Scientist: The target is ClpS, the ATP-dependent Clp protease adapter protein from Candidatus Nitrosoglobus terrae. The site is a helical surface with both hydrophobic and charged side chains, and our design is a 73-residue minibinder.

The target sequence is: MGWLMGKLYPDEGNKDIFAIGVAKPKIKPPSMYKVVMLNDDYTPMEFVVKILQTFFAMNLEQATRIMWQVHIEGQGICGVFTYEIAETKMAQVNEYSVNNQHPLKCILEKA

The starting binder is: SRARYERLKRALRLIERYIKTRQRALKGLKRLAKRSRRNRRPYEAQIAYVERMIVLSRRYRARVKRALRRLAQ

Computed backbone of the complex, before any changes:
Amino acid sequence: MGWLMGKLYPDEGNKDIFAIGVAKPKIKPPSMYKVVMLNDDYTPMEFVVKILQTFFAMNLEQATRIMWQVHIEGQGICGVFTYEIAETKMAQVNEYSVNNQHPLKCILEKA
Amino acid sequence: SRARYERLKRALRLIERYIKTRQRALKGLKRLAKRSRRNRRPYEAQIAYVERMIVLSRRYRARVKRALRRLAQ
Repeated sequence: MGWLMGKLYPDEGNKDIFAIGVAKPKIKPPSMYKVVMLNDDYTPMEFVVKILQTFFAMNLEQATRIMWQVHIEGQGICGVFTYEIAETKMAQVNEYSVNNQHPLKCILEKA
Repeated sequence: SRARYERLKRALRLIERYIKTRQRALKGLKRLAKRSRRNRRPYEAQIAYVERMIVLSRRYRARVKRALRRLAQ
């Protein structure tokens, strides 16, 4: 019971505990990238749903919504990640698609 | 704009055609399930999947219809 039970980071107008606050980070957050799936006229709709579930952890409702968006709007955002993760996701989709004889592609776009 | 309106109208036609095709497939699957009473589980799983796809596609169709109404205002 010997430690302070009050908030370590109070958000009220009380400033007397500022000394125990945390200094703001001095570095910029990393740039984020969108993984963008591109429509084509050949890849089956069910393959697109499978990709979205497998590589982007979407449930069927999410995957179906993005699949329609890709088919209708020409593209859809699959997720937003740091560069290294986004590049890996893009590479996984593009390689898996080639291995299954489909032209489906993702690209990266800075968010 | 005119391009967005035409894209949404085309989208509506595509979704409706997909739903109709899935409804026909669903009827065929239900007939196969009836004829295969001892081995119905694969058909029942596929029926559930197709029913879910119809529901989800109808939801997206509703989004397209709302967008078209907004353009008409």

Colleague: Every structure and every effect on binding we discuss comes from computation, not measurement. Binder helix 1 lies against the target's M45, E46, W68, I72 and E73, while helix 2 runs along the target from L60 to I72. Each step makes one or more swaps in the reference, the best design so far, and is judged against it.

Scientist: What happens with M53L/Y60Q in helix 2?

Colleague: Predicted binding is weaker. Leucine keeps methionine's contact with target L60 but loses T64. Binder Y60 lies across the target's R65, W68, Q69 and I72, whereas glutamine reaches only W68. Binder I15 also loses target I72. The reduced packing may outweigh new contacts with target E46, but neither swap can be blamed alone.

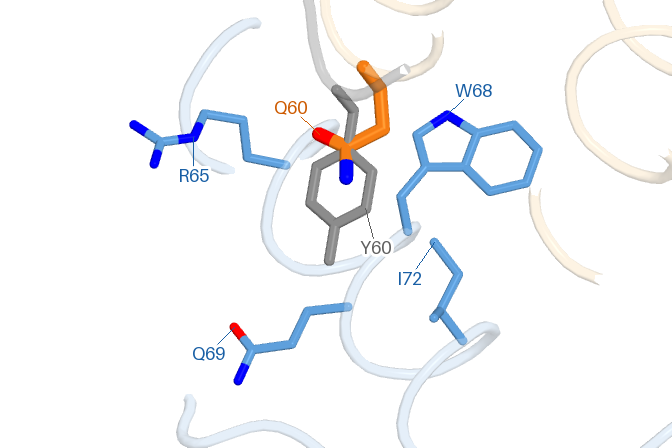
Y60Q, with the old side chain gray, the new one orange, and target R65, W68, Q69 and I72 blue. Here and below, any dashes link polar atoms that lie close in one sampled model; the text counts only contacts that most of the models share.

Scientist: And A11V/I15T in helix 1?

Colleague: That scores far below the reference. Binder A11 rests on target I72, and I15 on W68 and I72. The variant cannot be placed reliably, so its contacts are unknown. Valine might crowd a tight spot, or polar threonine might suit the hydrophobic patch poorly.

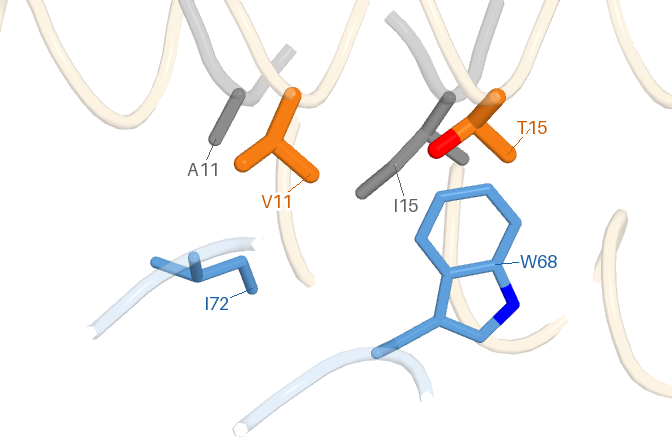
A11V/I15T beside target W68 and I72.

Scientist: What does removing a hydroxyl with Y18F do?

Colleague: Predicted binding is essentially unchanged, so the reference stays. This helix 1 ring still sits against target M45 and W68. Its hydrogen bond to target E46 disappears, but binder R22 gains a salt bridge to that glutamate, which may compensate.

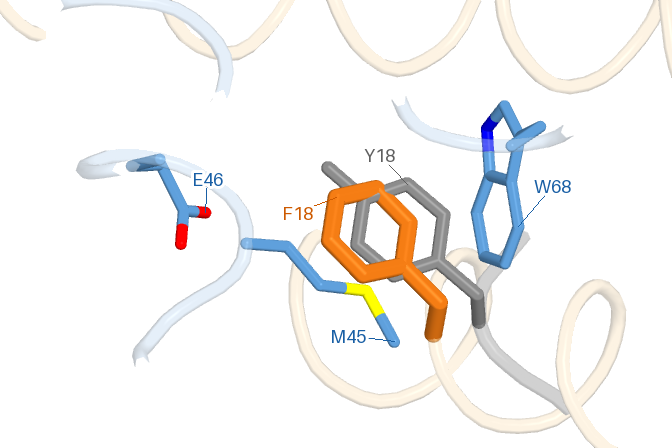
Y18F with target M45, E46 and W68.

Scientist: How about R7Y, early in helix 1?

Colleague: The modelled interaction gets weaker. Arginine forms a salt bridge with target E73. Tyrosine hydrogen-bonds to E73 and leans on both it and I72, while binder Y60 loses its contact with I72. The new contacts apparently do not repay those losses.

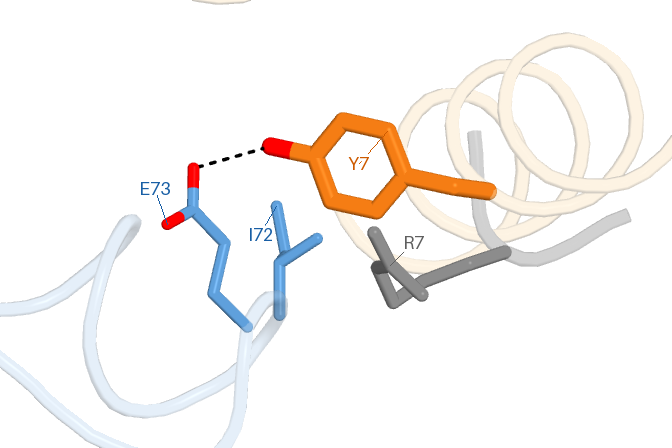
R7Y near target I72 and E73.

Scientist: What comes of S57Y in helix 2?

Colleague: It is expected to be a much weaker binder. Serine nestles against target W68 and hydrogen-bonds to it. With tyrosine, no dependable arrangement of the complex emerges. My inference is that the large ring cannot fit where the serine does.

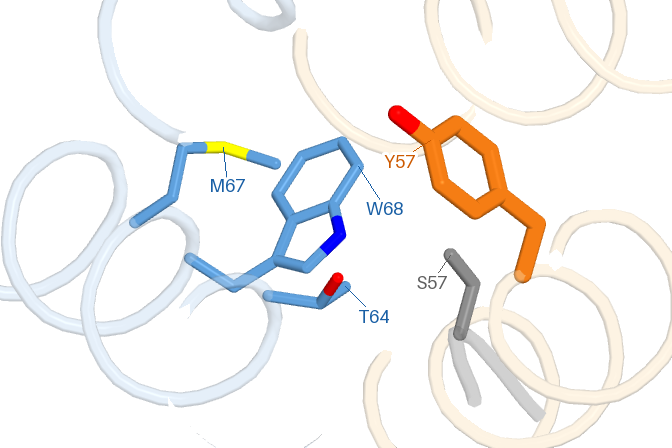
S57Y with target T64, M67 and W68.

Scientist: And Y43H/V50T, in the same helix?

Colleague: This pair scores above the reference and is carried forward. Neither position touches the target consistently, before or after, so the contacts do not explain the gain.

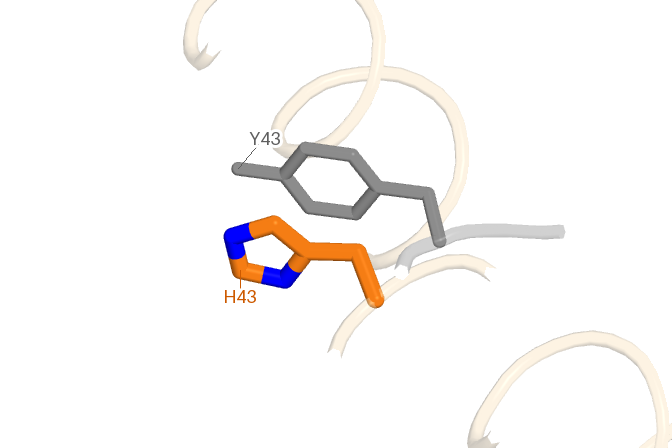
Y43H, with no target residue near enough to draw.

Scientist: From that new reference, what does L14F/L56I give?

Colleague: Predicted binding is far weaker. In helix 1, L14 only grazes target W68 and H71, while phenylalanine presses against both and M45. In helix 2, isoleucine meets target L60, E61 and T64 just as leucine does. Crowding by the ring or isoleucine's lower helix preference could matter, but the contacts alone do not account for the drop.

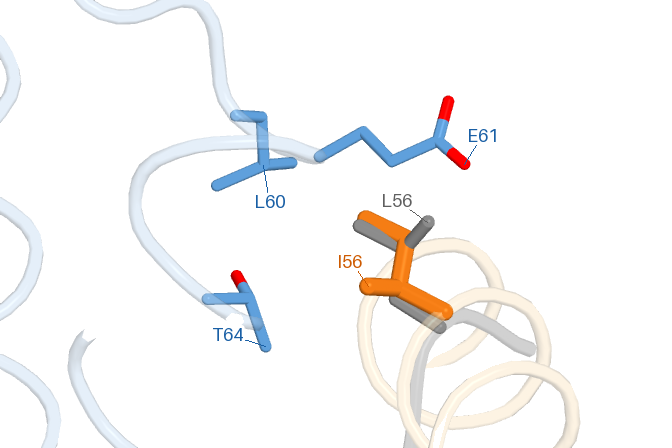
L56I against target L60, E61 and T64.

Scientist: What about Y18F/R35T/R59K/Y60I, across both helices?

Colleague: The modelled interaction gets much weaker. Binder position 59 loses its salt bridge to target E61, and isoleucine at 60 trades target I72 for T64. Binder I15 comes off target I72, and S57 stops packing against W68. F18 again gives up the bond to target E46 as R22 pairs with it, and position 35 has no lasting target contact. The losses are spread out, so no single swap takes the blame.

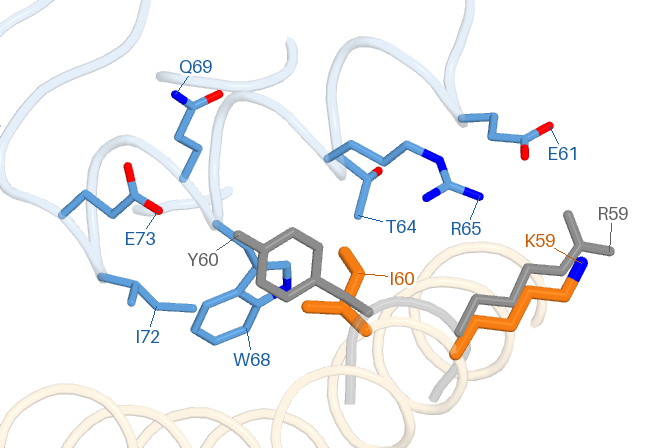
R59K/Y60I with target residues including E61, T64, R65, W68 and I72.

Scientist: How does R7L/L14Q/Y18A/R22K fare, all in helix 1?

Colleague: It scores far below the reference. Alanine at 18 keeps target W68 but loses M45 and the hydrogen bond to E46, although binder K22 makes a salt bridge to E46. Positions 7 and 14 only brush the target, in this reference and in the variant. The missing ring is a plausible cause, though this step does not isolate it.

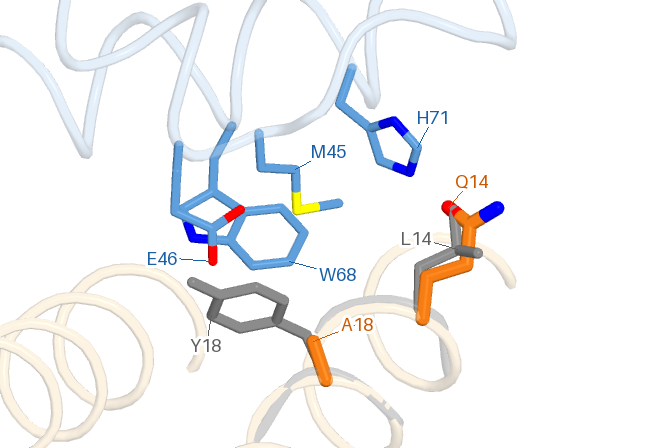
L14Q/Y18A near target M45, E46, W68 and H71.

Scientist: What does R52L do in helix 2?

Colleague: Predicted binding is weaker. Leucine touches target L60, as arginine does, but binder Y49 and M53 both lose that contact, and binder Y60 loses target I72. The leucine may engage L60 in a way that displaces its neighbours.

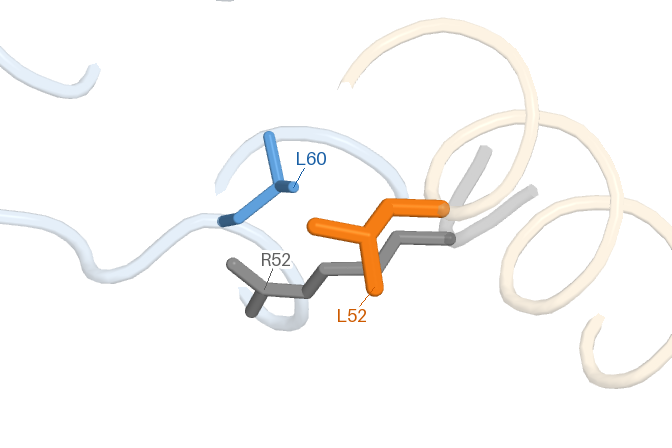
R52L beside target L60.

Scientist: And R52N at the same position?

Colleague: It scores about level with the reference and is not kept. Asparagine still rests on target L60, with no contacts changing elsewhere. That suggests arginine's length and charge are dispensable here.

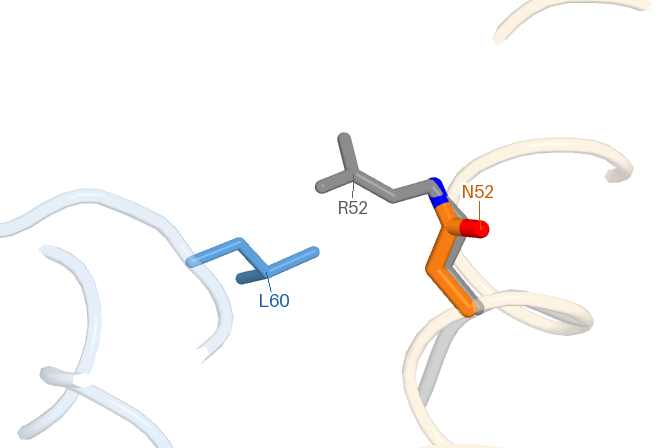
R52N beside target L60.

Scientist: What is the result of I15V/M53I/S57D/Y60H?

Colleague: That design is expected to be a far weaker binder. In the reference, binder I15, S57 and Y60 surround target W68, and M53 meets target L60. The variant's position on the target is too uncertain to read contacts from. Smaller side chains and a possibly buried charge beside W68 could each hurt, but their effects cannot be separated.

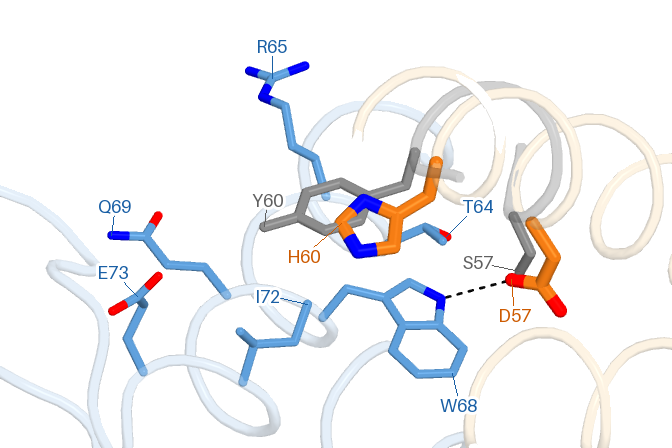
S57D/Y60H with target residues including T64, R65, W68 and I72.

Scientist: How does L56F compare?

Colleague: The modelled interaction gets stronger, and this becomes the reference. From helix 2, phenylalanine contacts the same target residues as leucine: L60, E61 and T64. Its broad ring may cover their nonpolar parts more fully.

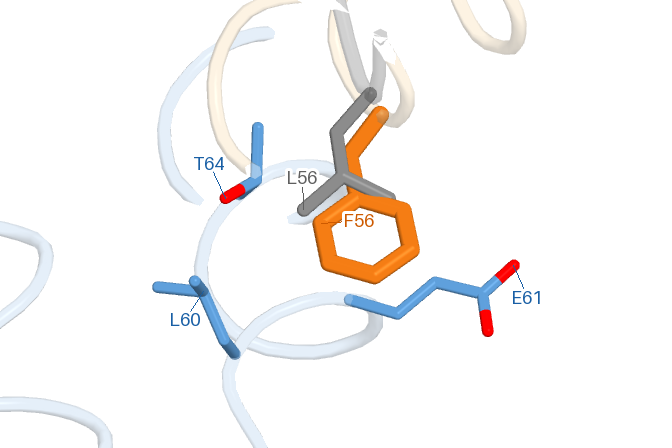
L56F against target L60, E61 and T64.

Scientist: What about M53L by itself?

Colleague: It scores below the reference. Methionine sits against target L60, whereas leucine only skims E46, L60 and T64. A flexible, unbranched chain probably reaches this surface more easily. The swap may therefore also have contributed to the result for M53L/Y60Q.

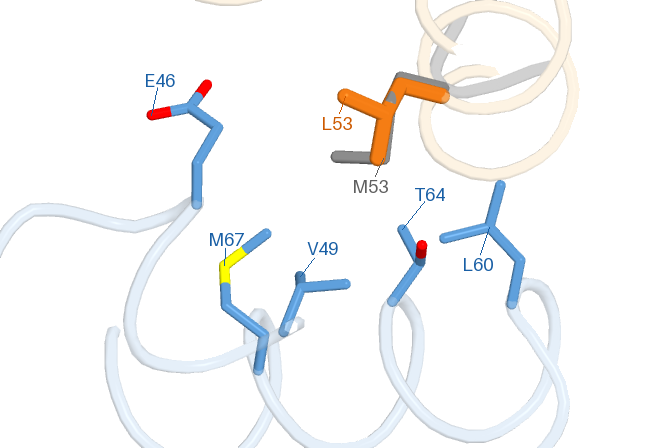
M53L among target E46, V49, L60, T64 and M67.

Scientist: What happens with R52G?

Colleague: Predicted binding is stronger, so glycine joins the reference. It has little contact with target L60, but neighbouring binder M53 gains packing against target V49. Glycine usually destabilizes a helix, yet here removing the side chain may let the surroundings settle closer. That would fit asparagine being neutral and leucine disturbing nearby contacts.

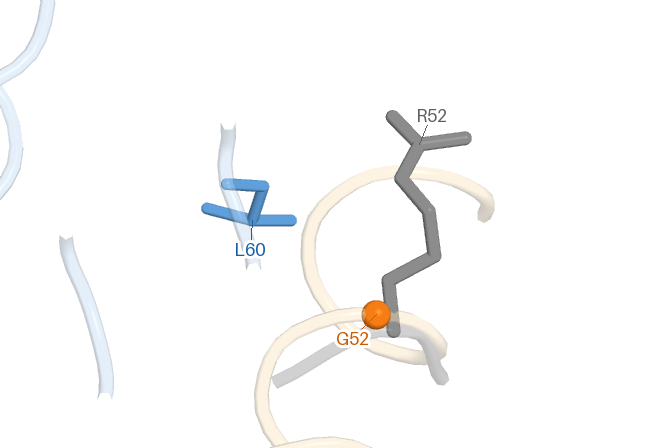
R52G beside target L60.

Scientist: And Y60I by itself?

Colleague: The modelled interaction gets weaker. Isoleucine retains target R65 and W68 but not I72. Binder I15 also loses I72, and S57 its packing against W68, just as in the earlier combination containing this swap. The tyrosine ring seems to support the fit of both helices around this patch.

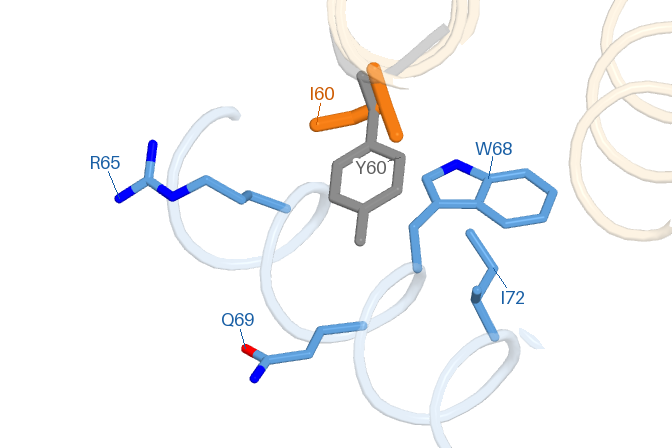
Y60I with target R65, W68, Q69 and I72.

Scientist: What does R7Q/Y18F/Y49F/R59K give?

Colleague: It is expected to be a stronger binder and becomes the reference. In helix 2, Y49 contacts target E46 and L60, while F49 lies against target V49, K50 and L60, a setting that may suit a ring without a hydroxyl. Binder M53 gains target E46. Q7 replaces the salt bridge to target E73 with a hydrogen bond to the I72 backbone. F18 keeps its packing but loses the E46 hydrogen bond, and this time K59 preserves the salt bridge to target E61. The credit belongs to the set, although Y18F alone is neutral in the starting design.

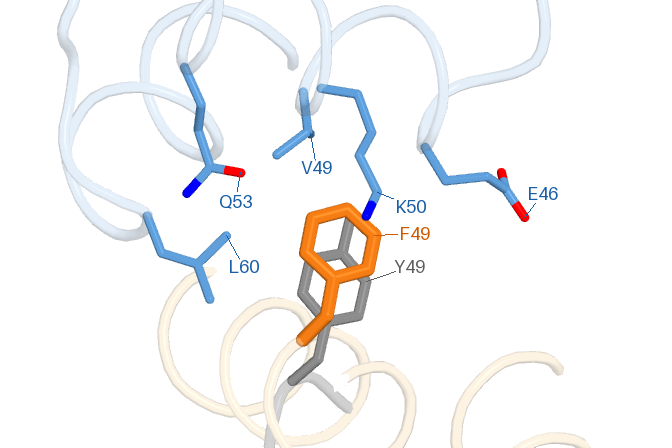
Y49F among target E46, V49, K50, Q53 and L60.

Scientist: Which design is best overall?

Colleague: The one carrying R7Q/Y18F/Y43H/Y49F/V50T/R52G/L56F/R59K. Its predicted binding is far stronger than the starting design's, and its interface is modelled with confidence.

Its sequence is: SRARYEQLKRALRLIERFIKTRQRALKGLKRLAKRSRRNRRPHEAQIAFTEGMIVFSRKYRARVKRALRRLAQ

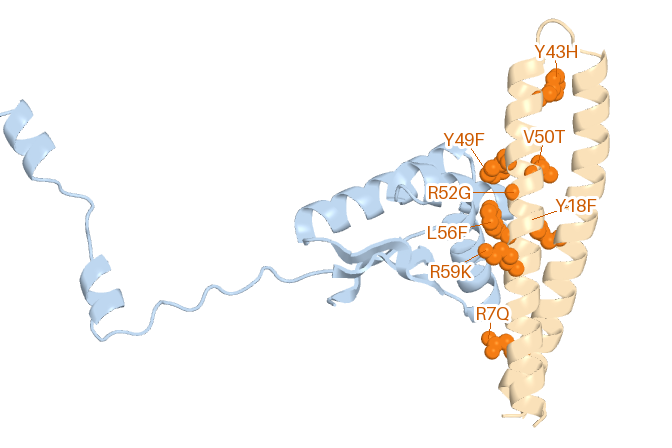
The final complex, with the target pale blue, the binder pale orange, and side chains that differ from the start as orange spheres.

Scientist: So what does this target want from a binder?

Colleague: The predictions favor a close fit around target W68 and I72, extending to M45. The binder supplies small A11, aliphatic L14 and I15, a ring at 18, a small hydrogen-bonding S57 and aromatic Y60. Single swaps support the choices at 57 and 60, while the case for 11, 14, 15 and keeping the ring at 18 rests on combined swaps.

Around target V49, L60 and T64, they favor phenylalanine at binder 56, methionine at 53 and glycine at 52, with F49 as part of a favorable set. At the edges, binder R4, R22 and K59 pair with target E73, E46 and E61 respectively, although binder R63 sits near the like-charged target R65.

The predictions argue against tyrosine at binder 57 or 7, leucine at 52 or 53, and giving up the tyrosine at 60. They also caution against judging a swap only by its own contacts, since a side chain can keep or add partners while others in the binder lose theirs.